Designing a minibinder against an acetyl xylan esterase domain

The site on this target, an acetyl xylan esterase domain-containing protein from Actinomycetes, poses a mixed chemical problem. A stretch of strand exposes backbone groups that need hydrogen-bond partners once water is displaced, while the surrounding helices and loops set nonpolar side chains next to charged ones. A binder has to cover the nonpolar surface without leaving buried polar groups unpaired.

Target sequence: MTGALFPAVLGTEPLPTPDDYDEFWADALDRARRRSVAPRAVPVETLLTTIDVYDFSFAGSGGRTVTGWLRLPRQREGALPAVVHANGYGAGRLSPFDDLTWSSAGYAHLVVNTHGQGGGSTGHLLDGIEDPWNFYYRDVFVDVVRAVDAVRELDGVDASRVAMIGNSQGGGIALGVGAFAQGLAAVLAQSPFLTDAPTALQRAVQGPWTELRAYLTEHPERADAVARTLAYVDGVTSARHATAPGWISDGLADDICPPETTRTAIAAYAAPVLFREWPGAGHEAGGSRDMEAALRALRQRFAIG

Starting binder, 71 residues: MTKEELEELSKKFLKMLKEVFDSADPNEKINFVYYSDLTEEQQEIYDKMYDNGAAVELYWKFVEKWMEERK

Predicted structure:
């Protein structure tokens, strides 16, 4: 029993790992790494008394300037652990005031912009989706790996104590980054998007998967090209190459990123993974319960306090 | 929760993990626990460890060792 709500516009089986997956990503990352990441941090006036916020930038895919918010506790001693963080679909990096939790808990916190997103923008999933080398998320995955590189270059950050986190789009990005960025202490993904696209297209009721379903309904002849492209970034493919311990959560009533898609990724995860399912919850998964558990877990992992 | 209470809960959590992993299909790669497949008693143990944050490190170390022993 598939439990499908919609036609299988991209088939029913998880996308296979492309034959040239390792070569594809090695080439993409090697090209990006021929440039210095060149991190810059420009202070931002926020009137916060306990957190320093910086308009942060570095060289990403193709040398493009990637922006973010770097947040540091104002009172700090020694090299800090770091959390690199990607936001949900359409959000971009948000405002300098958003998300003060990690920096308040003693972390260097880098929120990375997903280029072209902001203000609830849409259409990004479809951008270049017919060719893996032109695909929007290829560039975004490279950008976020380079964000990890950038954080590791900062004075005052302990390069050996870095975790990657995100929810929804940011969760799918975290899984992808976890396949390539070496030495991450953990990958934390809440309600990951970009994961098990065939299943997602049969089940997702709202959110960005509906953009792709509409596209493939209108252009069914493009399904093979889309499948090839998505296979490079799909969270199941990323999970098969995981290099860091994972922590993944989802809500069993999630109608944006169906929980069945997360189960597919968990079953493929190549390193230890803790999976927390939340009965009765939607896209928020465990919400603040996930956040509090993450804070406590990383405090232990990084030997803070 | 006291240090003694956390230690006792940790023992119950590790015992629960061993029972779950030992009963898994030997032909399948297992590096996780499905919360929805746990009994109510197991879910209570899981929830308490999860909410204390200690479960994540304990869980990762357990799974890492279990995978290593099955290579």
């Amino acid at each position: 029993m598939t439990g499908a709500l919609f036609p299988a516009v991209l088939g029913t089986e998880p996308l296979p790992t492309p034959d040239d997956y390792d070569e594809f990503w090695a080439d993409a990352l090697d090209r990006a790494r021929r440039r210095s990441v060149a991190p810059r941090a420009v202070p931002v006036e926020t009137l916060l008394t306990t957190i320093d916020v910086y308009d942060f930038s570095f060289a990403g895919s193709g040398g493009r300037t990637v922006t973010g918010w770097l947040r540091l506790p104002r009172q700090r001693e020694g090299a800090l652990p770091a959390v690199v963080h990607a936001n949900g679909y359409g959000a971009g990096r948000l405002s300098p005031f958003d998300d003060l939790t990690w920096s308040s808990a003693g972390y260097a916190h880098l929120v990375v912009n997903t280029h072209g997103q902001g203000g609830g923008s849409t259409g990004h999933l479809l951008d270049g989706i017919e060719d893996p080398w032109n695909f929007y998320y290829r560039d975004v995955f490279v950008d976020v790996v380079r964000a990890v590189d950038a954080v590791r270059e900062l004075d005052g950050v302990d390069a050996s104590r870095v975790a990657m986190i995100g929810n929804s789009q940011g969760g799918g990005i975290a899984l992808g980054v976890g396949a390539f960025a070496q030495g991450l202490a953990a990958v934390l993904a809440q309600s990951p998007f970009l994961t098990d696209a065939p299943t997602a297209l049969q089940r997702a009721v709202q959110g960005p998967w509906t953009e792709l379903r509409a596209y493939l309904t209108e252009h069914p002849e493009r399904a093979d090209a889309v499948a090839r492209t998505l296979a490079y970034v799909d969270g199941v493919t990323s999970a098969r190459h995981a290099t860091a311990p994972g922590w993944i959560s989802d809500g069993l009533a999630d109608d944006i990123c169906p929980p069945e898609t997360t189960r597919t990724a968990i079953a493929a995860y190549a390193a230890p993974v803790l999976f927390r399912e939340w009965p009765g919850a939607g896209h928020e998964a465990g919400g603040s319960r996930d956040m509090e558990a993450a804070l406590r877990a990383l405090r232990q992992r990084f030997a803070i306090g | 929760m006291t240090k003694e209470e956390l230690e006792e809960l940790s023992k119950k959590f590790l015992k629960m993990l061993k029972e779950v992993f030992d009963s898994a299909d030997p032909n399948e790669k297992i590096n996780f626990v499905y919360y929805s497949d746990l009994t109510e008693e197991q879910q209570e143990i899981y929830d308490k460890m999860y909410d204390n944050g200690a479960a994540v490190e304990l869980y990762w170390k357990f799974v890492e060792k279990w995978m290593e022993e099955r290579k």

Every structure and outcome here reflects a computed view of the interface, not a laboratory measurement.

In the starting model, a binder loop that includes N31 to S36 lies along the target strand running from V273 to E277 and the neighbouring helix that carries R263 and I266. Binder helix 2 faces target W247, R276 and R289, and helix 3 extends over target P245, P272 and A297. Each trial makes one mutation in the parent, meaning the best design up to that point.

Trial 1. Introduced into the binder, F32S gives a predicted affinity that is improved over the parent's. In the binder loop, F32 rests against I266 and A267 of the target helix. Serine gives up that packing and turns to the strand, touching target V273 and hydrogen-bonding to the backbone of V273 and F275. Binder Y34 now covers target I266, binder N31 exchanges a hydrogen bond to the backbone of target A271 for one to that of I266, and farther off binder E57 meets target Q300. A small polar residue probably suits this spot because it can pair with the strand while its neighbours take over the helix. F32S is carried forward.

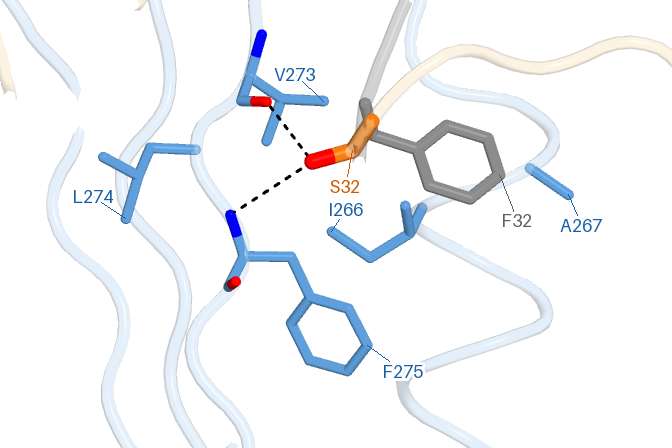
F32S near target I266, A267, V273 and F275, with the old side chain in gray, the new one in orange and target residues in blue. Only one of the repeated predictions is pictured each time, with dashes for its possible hydrogen bonds; the text goes by what most predictions agree on, which may be fewer bonds.

Trial 2. W60K, when compared with the parent, produces far looser predicted binding. On binder helix 3, W60 lies among target A186, P245, G246, P272 and R301 and hydrogen-bonds to the G246 backbone. The lysine cannot be placed reliably, so its contacts are unknown. A flexible, positively charged chain is plausibly a poor substitute for a broad ring in a largely nonpolar hollow bordered by arginine. The parent keeps W60.

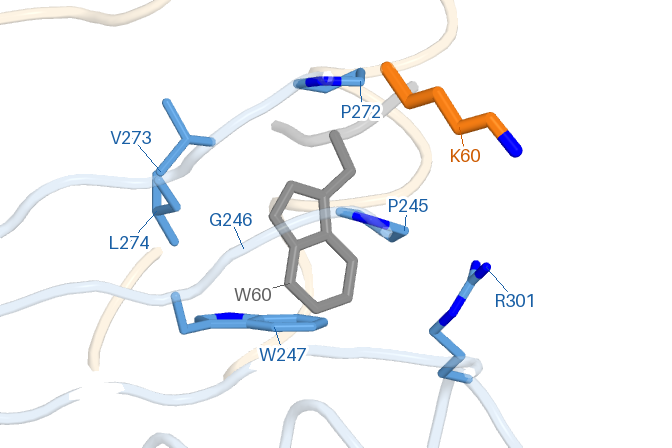
W60K with target P245, G246, P272 and R301.

Trial 3. According to the prediction, the E64D variant binds the target about as well as the parent. E64, also on binder helix 3, leans on target P272, which the shorter aspartate only grazes. The charge is unchanged, and the reduced contact seems to matter little. The mutation is not kept.

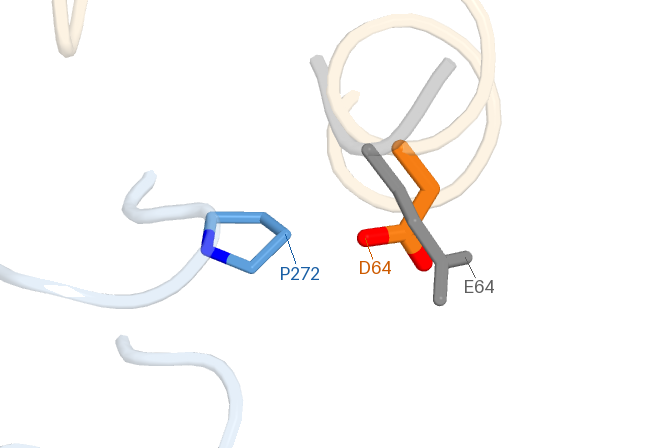
E64D beside target P272.

Trial 4. Y50D appears detrimental to modelled binding. From binder helix 2, Y50 hydrogen-bonds to target W247 and D290 and fits its ring against W247, R276, W278 and A293. Aspartate retains only a faint contact with A293. Nearby, binder Y46 gains packing against target L274 but loses its hydrogen bond to the F275 backbone. The likely trouble is reach, since aspartate can neither fill the space of the ring nor get to the partners of the hydroxyl. Y50 stays.

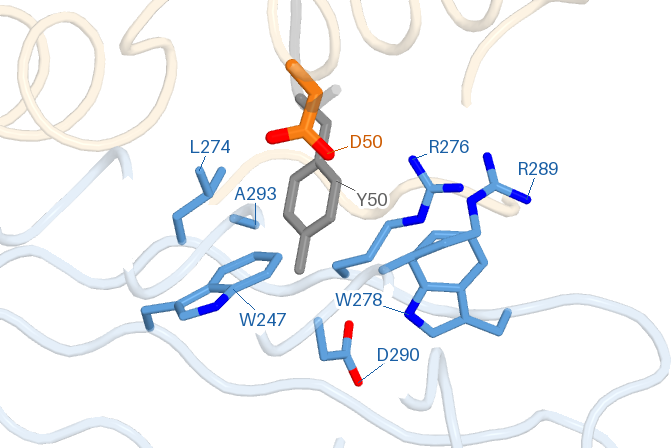
Y50D among target W247, R276, W278, D290 and A293.

Trial 5. With W60F, the binder is expected to bind about as tightly as the parent. Phenylalanine lacks the indole NH and loses the hydrogen bond to target G246, along with the packing against A186, G246 and R301. It still sits on target P245 and P272, and it adds V273 and L274. Read alongside W60K, this suggests that a nonpolar aromatic surface matters more here than the hydrogen bond does. With no clear gain, the parent is unchanged.

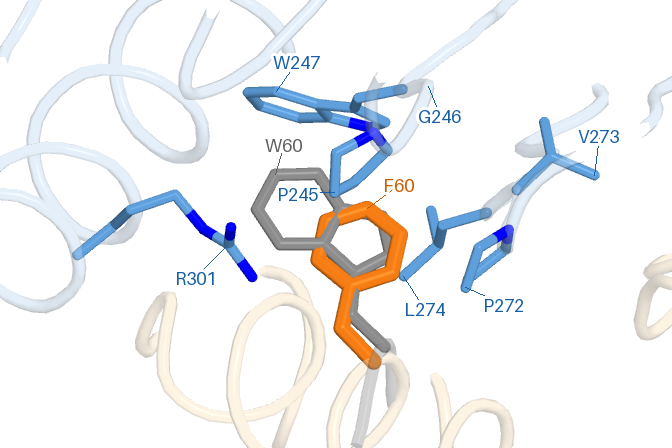
W60F with target P245, G246, P272, V273 and L274.

Trial 6. In the computation, the V63S variant engages the target about as strongly as the parent does. Valine on binder helix 3 contacts target P272, and serine does the same despite being smaller and polar. This contact apparently does not depend on a branched hydrophobic side chain. V63 is retained.

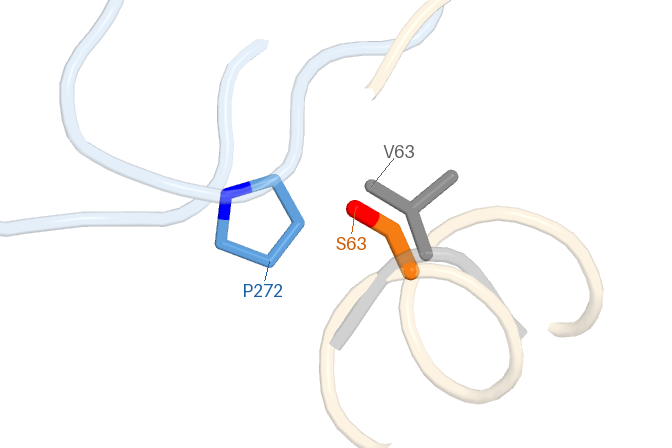
V63S beside target P272.

Trial 7. Placed in the binder, Y59H gives an improved computed affinity. Y59 on helix 3 touches target V273 and L274 and hydrogen-bonds to the V273 backbone. Histidine keeps that bond and the L274 contact but no longer packs against V273, and binder E57 parts from target Q300. No new contact accounts for the improvement, although the smaller ring may fit more easily beside the strand. Y59H joins F32S in the parent.

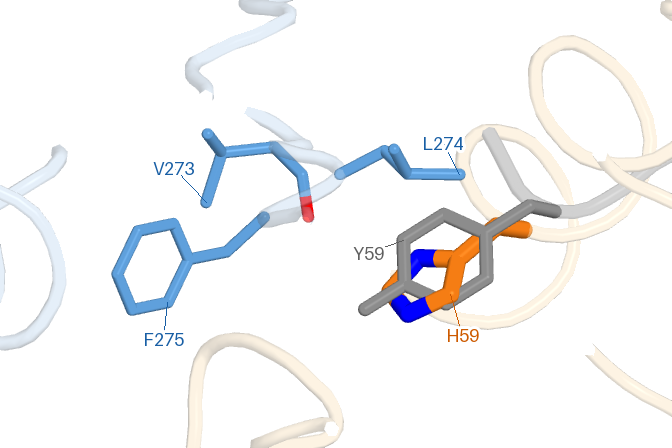
Y59H next to target V273, L274 and F275.

Trial 8. Y35I, set against the new parent, produces looser modelled binding. In the binder loop, Y35 lies across target R276 and P279, with a backbone hydrogen bond to E277. Isoleucine preserves that bond and the R276 contact but rests on E277 in place of P279. Along the loop, binder S32 loses its hydrogen bond to the target V273 backbone, and binder S36 loses a hydrogen bond to target E277. The long, flat tyrosine may help seat the whole loop in a way that a shorter, β-branched residue cannot. Y35 stays.

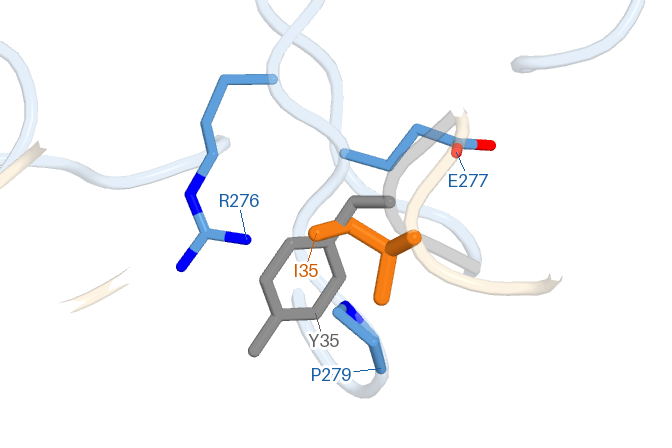
Y35I with target R276, E277 and P279.

Trial 9. According to the prediction, the S32E variant binds the target far worse than the parent. Binder S32 hydrogen-bonds to the backbone of target V273 and F275. Glutamate keeps the bond to F275, loses the one to V273, and spreads over I266, V273, L274 and F275. It touches more surface, but probably at the cost of stripping water from a carboxylate among nonpolar residues that cannot offset its charge. Serine is thus preferred to both larger residues seen here, and it is retained.

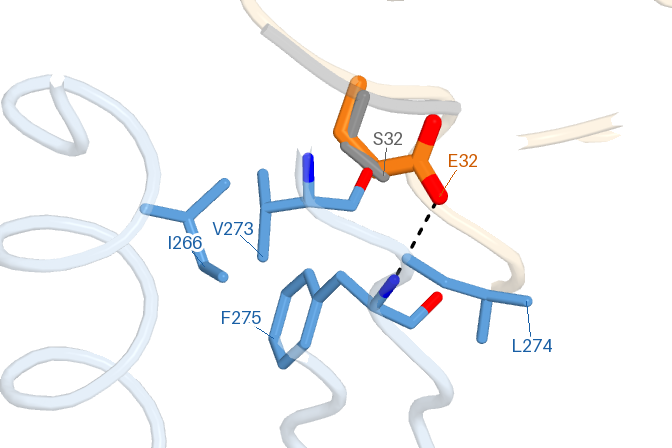
S32E among target I266, V273, L274 and F275.

Trial 10. V56P appears beneficial to predicted binding. Valine, early in binder helix 3, contacts target W247 and A297. Proline holds both and also reaches L274. Binder Y46 picks up target L274 as well, while binder E64 leaves target P272. Proline is often tolerated in the first turn of a helix, where its missing amide hydrogen costs little, so the gain may come from a compact, rigid ring covering this nonpolar patch more closely. V56P is carried forward with F32S and Y59H.

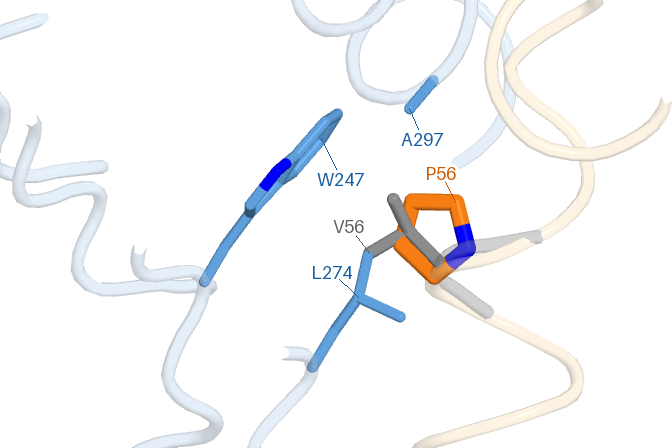
V56P with target W247, L274 and A297.

Trial 11. With Y50V, the binder is expected to bind far less tightly. In the current parent, Y50 packs against target W247, L274, R276, W278 and A293 and still hydrogen-bonds to W247 and D290. Valine merely brushes W247, R276 and A293. Binder N31 also loses a hydrogen bond to the target A267 backbone, while binder E57 regains target Q300. A short side chain seems to leave this space unfilled whether it is nonpolar or, like aspartate, charged. The mutation is dropped.

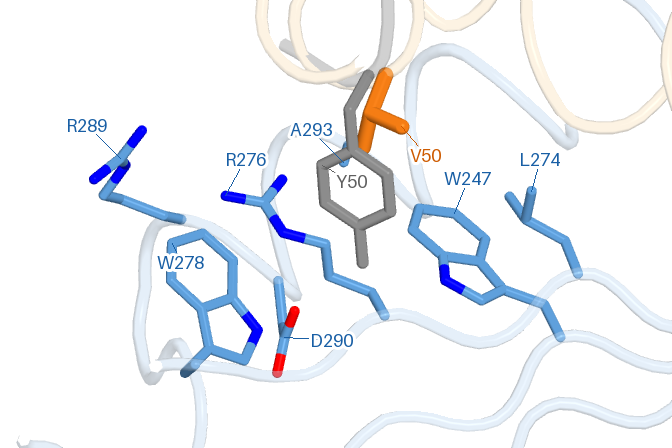
Y50V among target W247, L274, R276, D290 and A293.

Trial 12. Y50M, when compared with the parent, produces much looser computed binding. Methionine is long enough to reach target W247 and L274, but it gives up the tyrosine's contacts with R276, W278 and A293 and its hydrogen bonds to W247 and D290. Binder P56 loses target W247, and binder E57 again meets target Q300. Nonpolar length alone appears insufficient. Every substitution tried here removes both the ring and the hydroxyl, so their contributions cannot be separated. Y50 remains.

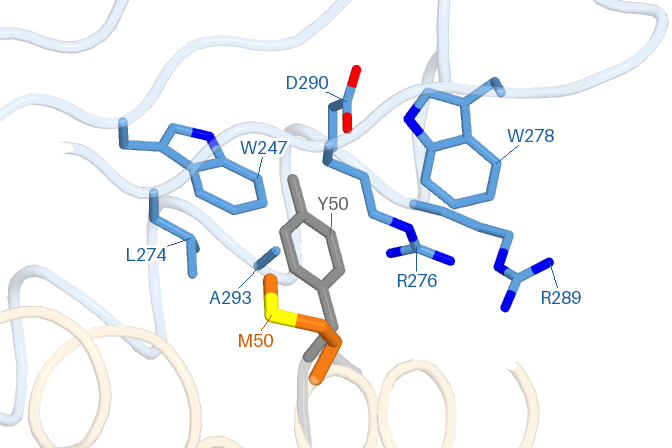
Y50M among target W247, L274, W278, D290 and A293.

Trial 13. The H59R variant is predicted to engage the target far less strongly than the parent does. In the current model, binder H59 rests on target L274 and no longer shows its earlier hydrogen bond. Arginine leaves L274 and only skims V273. In the binder loop, S32 loses its hydrogen bond and packing with target V273, and N31 loses its bond to the A267 backbone. New contacts from binder Y35, Y46 and N52 to target E277, F275 and Q300, respectively, evidently do not compensate. A long, charged chain probably fits this spot less well than either ring and unsettles the loop. H59 is kept.

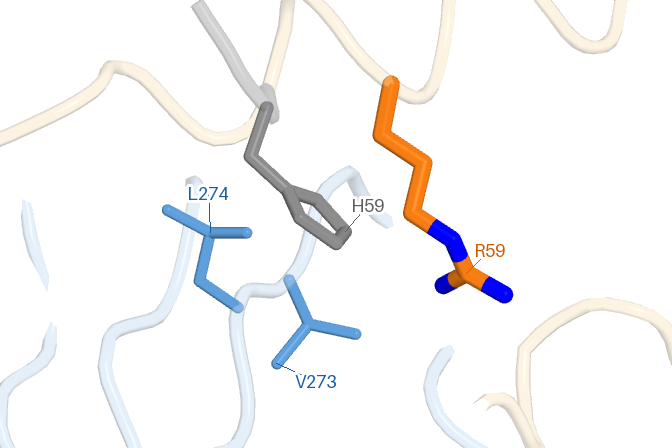
H59R beside target V273 and L274.

Trial 14. Introduced into the binder, D51Y leaves the predicted affinity about the same. D51 on helix 2 forms a salt bridge with target R289, whereas tyrosine lies against R289 and W278. The new packing may offset the lost charge pair, or the position may contribute little either way. The parent keeps D51.

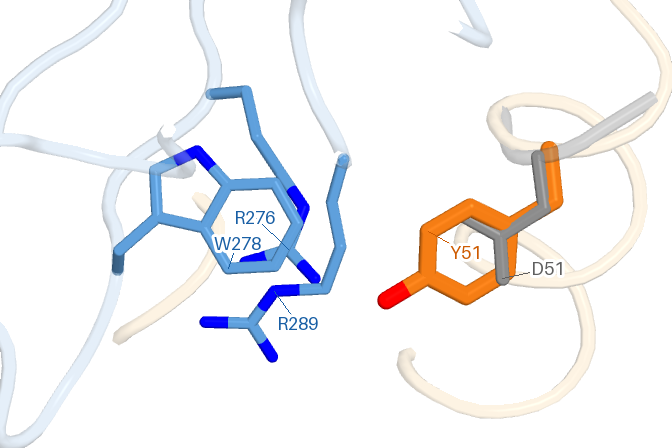
D51Y with target R276, W278 and R289.

The best design overall carries F32S, V56P and Y59H. It is predicted to bind far better than the starting binder, and its interface is modelled with confidence.

Final binder: MTKEELEELSKKFLKMLKEVFDSADPNEKINSVYYSDLTEEQQEIYDKMYDNGAAPELHWKFVEKWMEERK

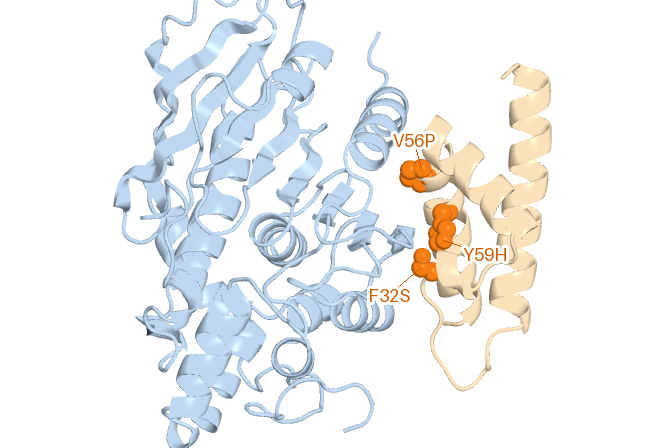
The final complex, with the target in pale blue, the binder in pale orange and the side chains changed by F32S, V56P and Y59H as orange spheres.

Against this target, the predictions favor a binder that pairs with the exposed strand backbone and covers the surface beside it with rings. In the binder loop, they favor a small hydrogen-bonding serine at position 32 over phenylalanine or glutamate, and tyrosine over isoleucine at position 35, across target R276 and P279. On helix 2, they favor tyrosine at position 50, where it both fills the space by target W247 and reaches D290. On helix 3, they favor proline at 56, a compact histidine at 59 and an aromatic residue at 60, either tryptophan or phenylalanine. Binder positions 51, 63 and 64 each tolerate the one alternative tried. The changes to avoid, by these predictions, are replacing Y50 with a short or flexible side chain and putting a long, charged one at position 32, 59 or 60.